A phenylalanine on one of the target's helices is the landmark of this site, with side chains from three helices of a 70-residue minibinder gathered around it. The target is a nitroreductase family deazaflavin-dependent oxidoreductase from an Actinomycetes bacterium.

Target sequence: MVDRRKNARFQKRFNRFFVWLFKMRKGRLSFRGAPSLVLHTVGRRSGEPRLTPLLYLEVGDGRLSVVASNGGDDRTPAWTHNLLARPEVEVDVAGEHRAYRAALATAAERADLWPRAVAMYKSFSDYQAKTDREIPMVVLTPR

Starting binder: METEEELVRKFIKLLDKNASDKEMLDVLVKFAKKMDSKEEKVGFLKIGIRLIAPGMSDESAIKRAKKILE

The two are predicted to dock like this:
Amino acid sequence: MVDRRKNARFQKRFNRFFVWLFKMRKGRLSFRGAPSLVLHTVGRRSGEPRLTPLLYLEVGDGRLSVVASNGGDDRTPAWTHNLLARPEVEVDVAGEHRAYRAALATAAERADLWPRAVAMYKSFSDYQAKTDREIPMVVLTPR
Amino acid sequence: METEEELVRKFIKLLDKNASDKEMLDVLVKFAKKMDSKEEKVGFLKIGIRLIAPGMSDESAIKRAKKILE
């Protein structure tokens, strides 16, 4: 019982920074002048809610796009695997909590979106240069 | 000295004025010091470092977090 209370408090404290950050920003995160959303996923092993702040682009028709970068690493981030395996997700964006369905950007979509992502955050270009794999982009469609 | 809420407010102000990575990271470190274990501090700092440097690999963020705590 004590360990469960202590563990819950530690996990709450771990998440409190990001929960307060989002709450105080009224769901309008901007990092380095670029807009951000908060992706809600569930940790596959822990079962705990996870908040992942991500830069995003507006794609049209209410759709958003995010970059599935893992720095220069050849491996896709865990959150991307979870997102694509369970594509019905919730997102905090532009002061609202919204429901989306995720899918990989098509080649045509990526060709359009990637230059915009680099213009928004130049380091994405640096990360792409460190790997032979094309860094994926994900499109989030309102549901 | 500073509460968790005060640290978050400070971080927000630093974000809004496009402060240096060092200034923002210093606030994250102060927040991490309120945690009990090195594993929790490293896990938190990893996420925080990726927040201020989006797209950084987990491995790089963990390495930086561990170095900061040493």

All structures here are computed, and every verdict on binding reflects a prediction model's scoring of the interface, not a measurement.

That phenylalanine is target Phe17, surrounded by binder Val8, Phe11, Leu28, Phe31 and Phe44. Each mutant below carries substitutions in the binder and is compared with the incumbent, the best design so far.

E40D shortens binder Glu40, which rests against target Phe10 from helix 3. The mutant is inferior by the score. Asp40 finds no steady partner, and binder Glu59 loses its salt bridge to target Arg75. The charge is unchanged, so reach may be what matters in this pose.

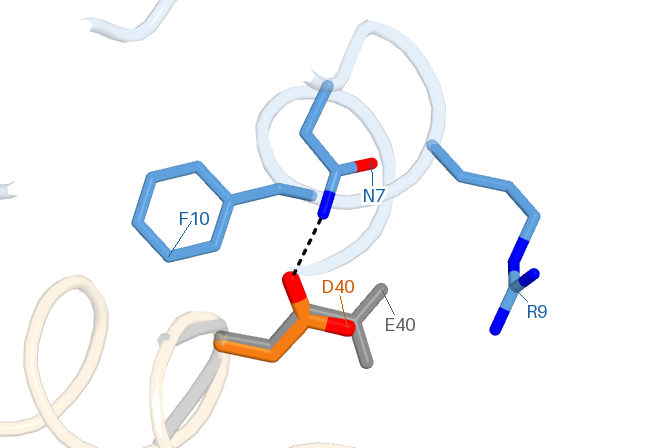
E40D near target Asn7, Arg9 and Phe10, with the old side chain gray, the new one orange and target residues blue. These views use one predicted model apiece and draw its polar contacts as dashes; a bond that most other predictions lack is treated as absent in the text.

D36F puts an aromatic ring in place of Asp36, a binder loop residue with no steady target contact. By the score it is far inferior, and the binder cannot be placed with confidence. No lost contact explains this, though the loop may prefer a polar residue.

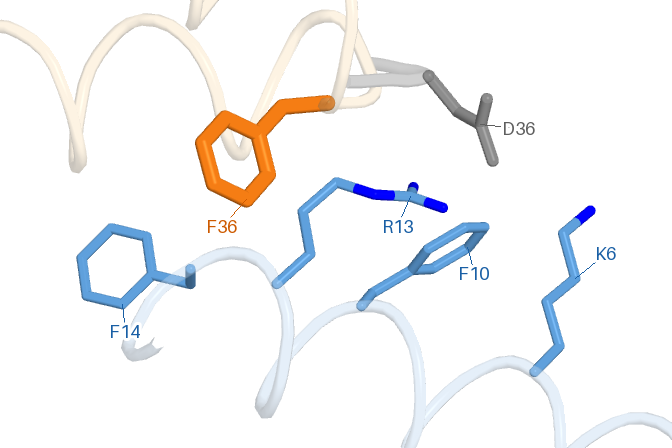
D36F, overlaid on the incumbent's pose, near target Phe10, Arg13 and Phe14.

D16Y replaces the helix 1 aspartate that forms a salt bridge with target Arg25. The result is far inferior, with no reliable model of the complex. Tyrosine cannot supply the negative charge, which plausibly anchors this end of the helix.

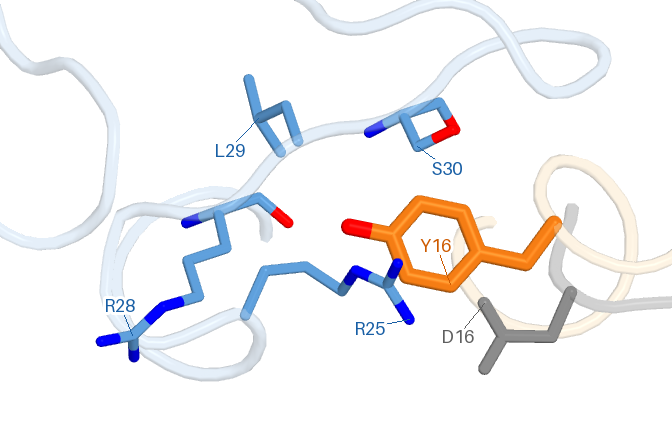
D16Y, overlaid on the incumbent's pose, near target Arg25, Arg28 and Leu29.

E4F and D36V remove two acids together. Binder Glu4 pairs with target Arg16 and lies against target Trp20, while Asp36 has no regular partner. The score finds this mutant inferior, and its placement is uncertain. Either the missing salt bridge or another hydrophobic residue in the loop could be responsible.

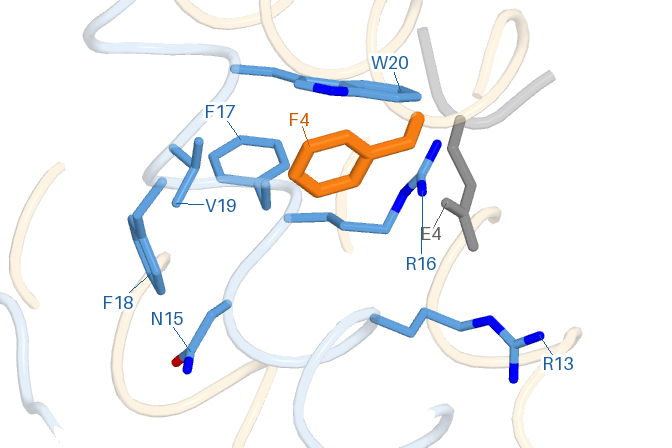
E4F, overlaid on the incumbent's pose, near target Arg16, Phe17 and Trp20.

F31L trims a helix 2 ring that meets target Phe17. It comes with P54D, at a loop proline that touches target Leu55 and Tyr121 and hydrogen-bonds through its backbone to target Tyr127. The pair is inferior by a wide margin and yields no trustworthy pose. An acid against that largely nonpolar patch seems costly, but the lost ring may matter too.

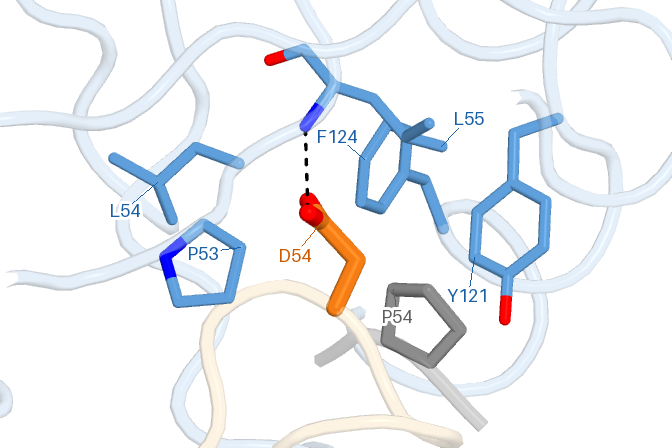
P54D beside target Leu55, Tyr121 and Phe124.

V8A shrinks the valine seated among target Phe17, Trp20, Leu21 and Met24, and N18D charges a loop asparagine hydrogen-bonded to target Arg32. This mutant scores as far inferior, so the starting design remains the incumbent. No dependable arrangement emerges. Alanine probably underfills the hydrophobic patch, although the two effects cannot be separated.

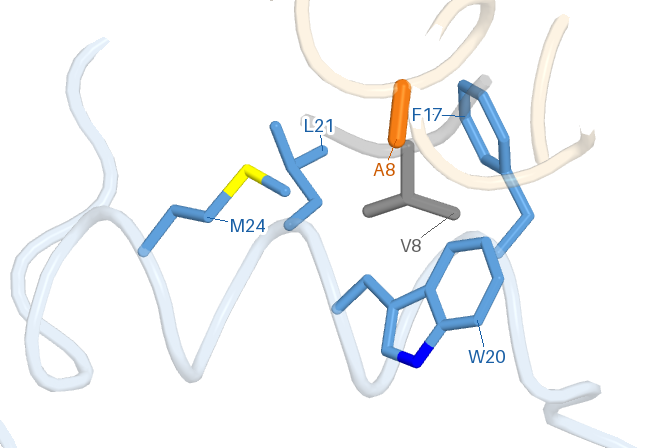
V8A among target Phe17, Trp20, Leu21 and Met24.

I47F and R50M both fall on helix 3, where binder Ile47 contacts target Phe14 and Phe18, and binder Arg50 only grazes target Trp79. The mutant is far superior by the score and becomes the incumbent. The pose shifts, and Phe47 keeps both old partners while adding target Phe22, Leu51 and Pro53. Met50 settles on target Thr52 and Pro53. The larger ring appears to fill a hollow between the target's helix and strand, with methionine covering its edge, but neither substitution is tested alone.

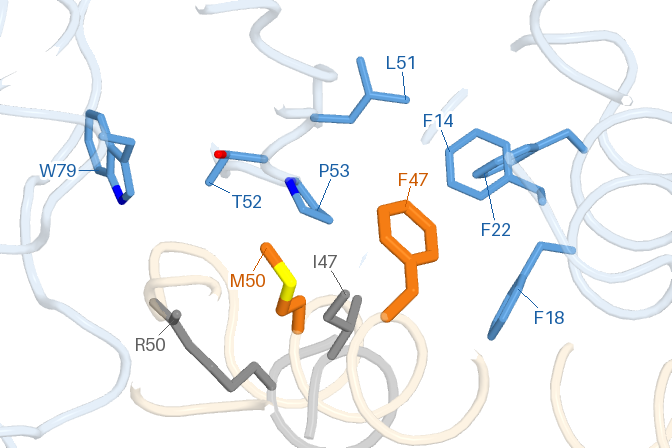
I47F and R50M with target Phe14, Phe18, Phe22, Leu51, Thr52 and Pro53.

L7M alters a helix 1 leucine that brushes target Phe17, and F31D replaces the ring now lying against target Arg16 and Phe17. The outcome is far inferior. Met7 only skims target Phe14, Asp31 holds no lasting contact, and binder Phe11 also lets go of target Phe17. As with the F31L mutant, thinner packing around that residue is a likely cause, and the nearby arginine offers the acid no steady salt bridge.

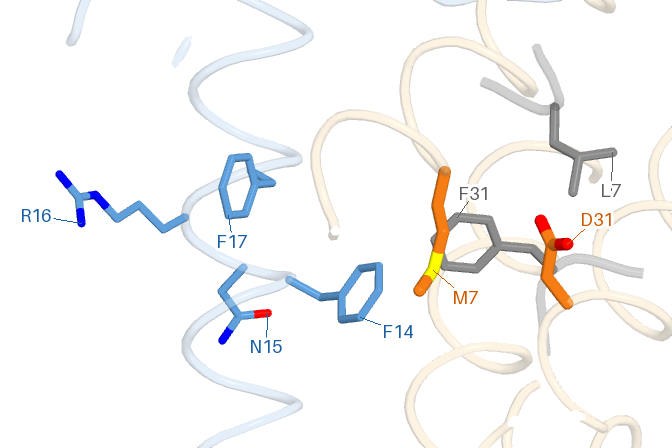
F31D and L7M near target Phe14, Arg16 and Phe17.

E4F returns, this time with A19V. Binder Glu4 is paired with target Arg16, and the backbone of binder Ala19 hydrogen-bonds to target Arg32. By the score the combination is far inferior, and its docking is unresolved. Both mutants containing E4F fare poorly, which hints that the acid is useful, though a branched valine could also distort the loop.

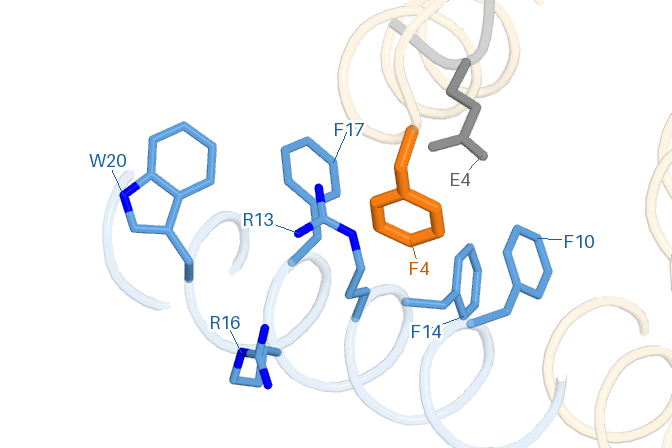
E4F near target Arg13, Arg16, Phe17 and Trp20.

D21V removes a helix 2 salt bridge to target Arg32, while E70Q neutralizes the binder's last side chain, which has no stable target contact. This mutant is superior, and both substitutions carry forward. Val21 scarcely reaches Arg32 and Gln70 stays free. Elsewhere, binder Ile12, Met24 and Phe47 gain contacts with target Arg25, Phe31 and Val38, respectively. Loosening the ties to Arg32 may let the nonpolar surfaces settle together.

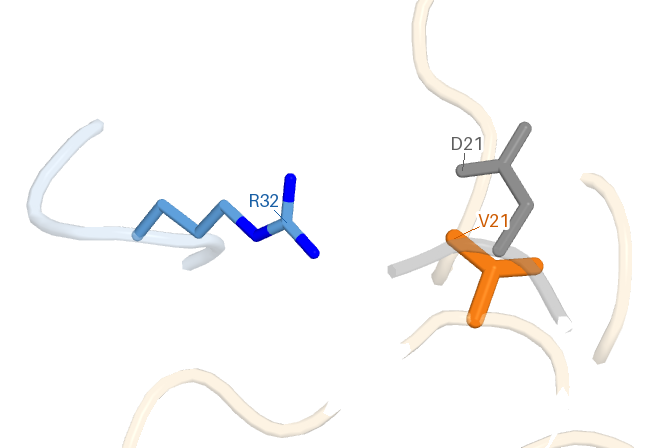
D21V beside target Arg32.

I12M changes the isoleucine lying on target Leu21, Met24 and Arg25, and L51W enlarges a helix 3 leucine that touches target Pro53. The score rates the mutant far inferior. Met12 keeps the same partners, and Trp51 spreads across target Phe14, Phe18, Phe31 and Pro53 through Leu55. However, binder Ile52, Ser57 and Glu59 each lose a contact, so the bulky indole may gain its partners by displacing the following stretch of chain.

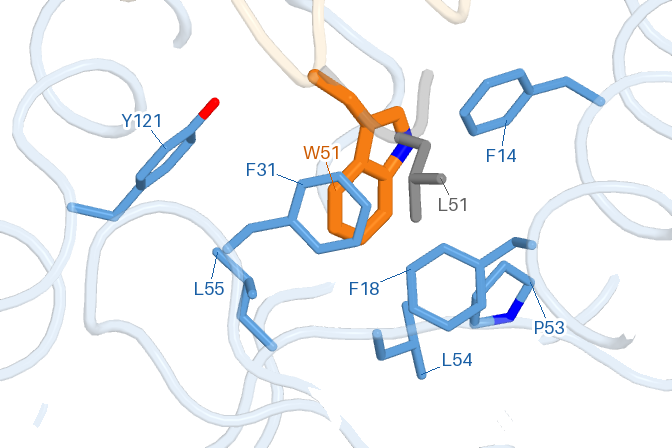
L51W among target Phe14, Phe18, Phe31, Pro53 and Leu55.

M35L swaps a loop methionine in faint contact with target Asn15, and E40G removes the glutamate that now pairs with target Arg16. The score is essentially level, and the incumbent stays. Leu35 remains peripheral and Gly40 has no steady partner. Unlike in the starting pose, Glu40 seems dispensable here, perhaps because binder Glu4 also engages that arginine.

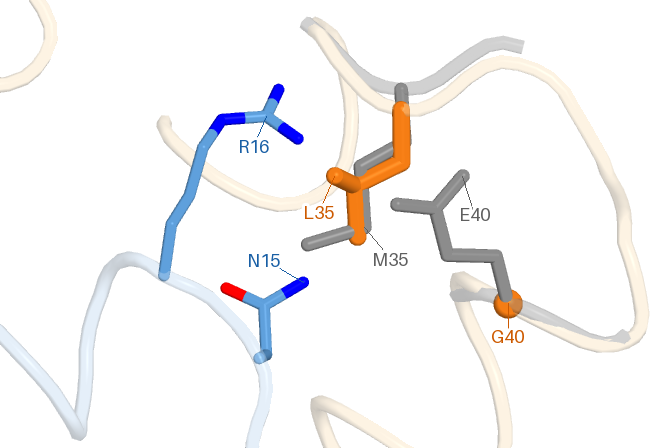
M35L and E40G near target Asn15 and Arg16.

I12V shortens the side chain spanning target Leu21, Met24 and Arg25, while N18G strips away one that leans on target Arg32. Together they are inferior by the score. Val12 reaches only target Met24, Gly18 has no lasting contact, and binder Pro54 loses its hydrogen bond to target Tyr127. Reduced coverage at either position could account for the decline.

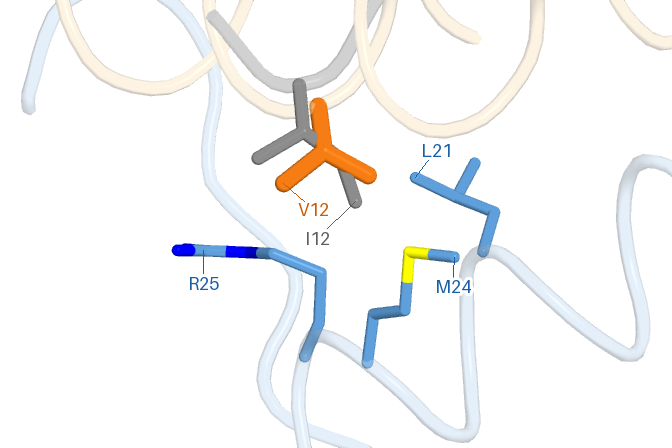
I12V facing target Leu21, Met24 and Arg25.

V8A is next combined with R9L. Binder Val8 still sits among target Phe17, Trp20, Leu21 and Met24, and binder Arg9 lies along the last of these. The mutant proves inferior. Ala8 retains only target Phe17, and Leu9 hardly meets target Met24. This supports the idea that alanine is too small here, although V8A again has a companion.

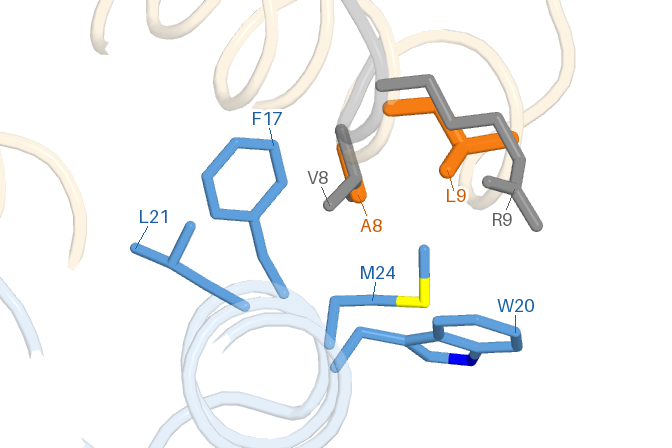
V8A and R9L with target Phe17, Trp20, Leu21 and Met24.

L28Y introduces a phenol where a helix 2 leucine presses against target Phe17. It is far inferior by the score. Tyr28 touches both target Phe17 and Phe18, while binder Glu4 loses its packing against target Arg16. These contacts do little to explain so large a drop; possibly the extra bulk or the hydroxyl fits poorly in a nonpolar space.

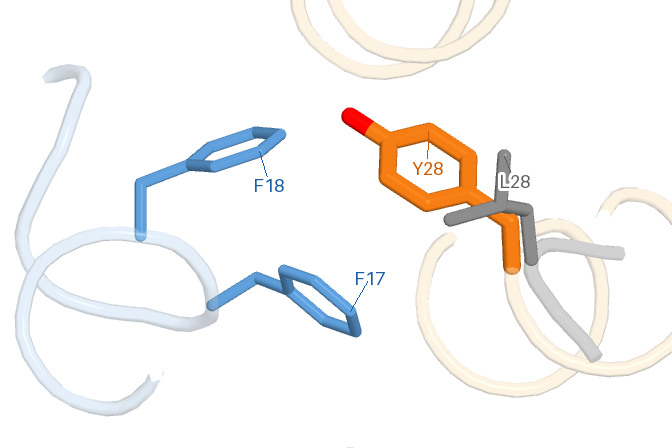
L28Y against target Phe17 and Phe18.

S57G removes a loop side chain that hydrogen-bonds to target Asn70 and touches target Pro77. The mutant is superior and takes over as the incumbent. Gly57 only brushes target Asn70 and Gly71, but binder Asp58 now rests on target Ala78, and binder Glu59 leaves Ala78 for a salt bridge with target Arg75. Glycine's backbone freedom probably helps the start of helix 4 to reseat.

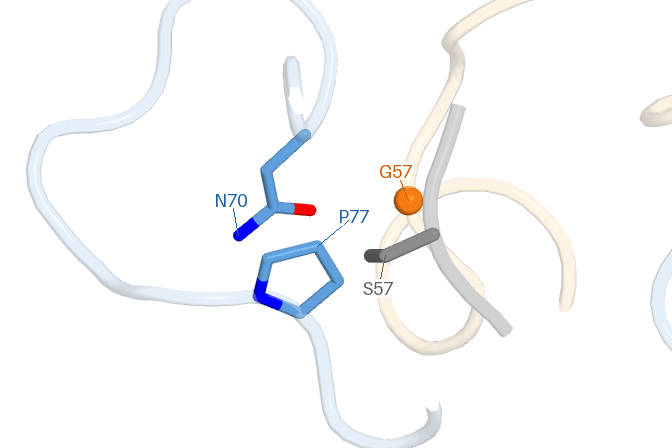
S57G near target Asn70 and Pro77.

This is the best design overall, carrying D21V, I47F, R50M, S57G and E70Q. It is far superior to the start by the score, and its interface is predicted with confidence.

Final binder: METEEELVRKFIKLLDKNASVKEMLDVLVKFAKKMDSKEEKVGFLKFGIMLIAPGMGDESAIKRAKKILQ

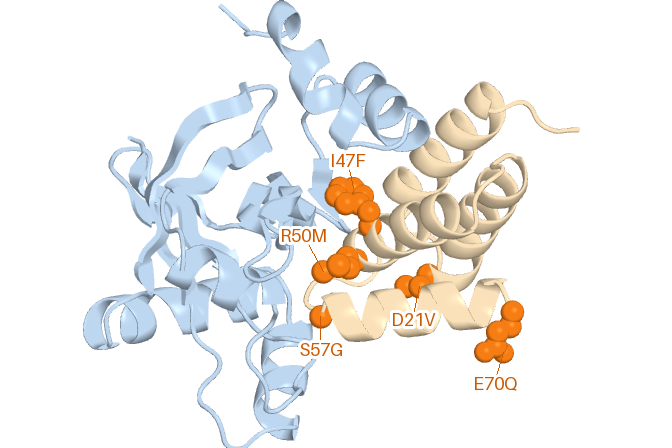
The final complex, with the target pale blue, the binder pale orange and side chains that differ from the start as orange spheres.

The predictions favor a binder that fits two hydrophobic areas closely. Around target Phe17 and its helix, they favor binder Val8, Ile12 and Leu28 as aliphatic side chains of just that size, with rings at Phe11, Phe31 and Phe44. Between target Phe18, Phe22 and Pro53, they favor binder Phe47 together with Met50, beside a modest leucine at position 51.

At the edges, the preferred design keeps binder Glu4, Asp16 and Glu59 opposite target Arg16, Arg25 and Arg75, whereas a salt bridge to target Arg32 appears unnecessary. Binder Pro54 and Gly55 supply backbone hydrogen bonds, and glycine is preferred to serine at position 57. The predictions argue against tyrosine at binder position 16 or 28 and phenylalanine at 36. Less certainly, since the evidence comes from paired substitutions, they also discourage shrinking position 8 or 12, placing an acid at 31 or 54, and putting a large aromatic at 4 or 51.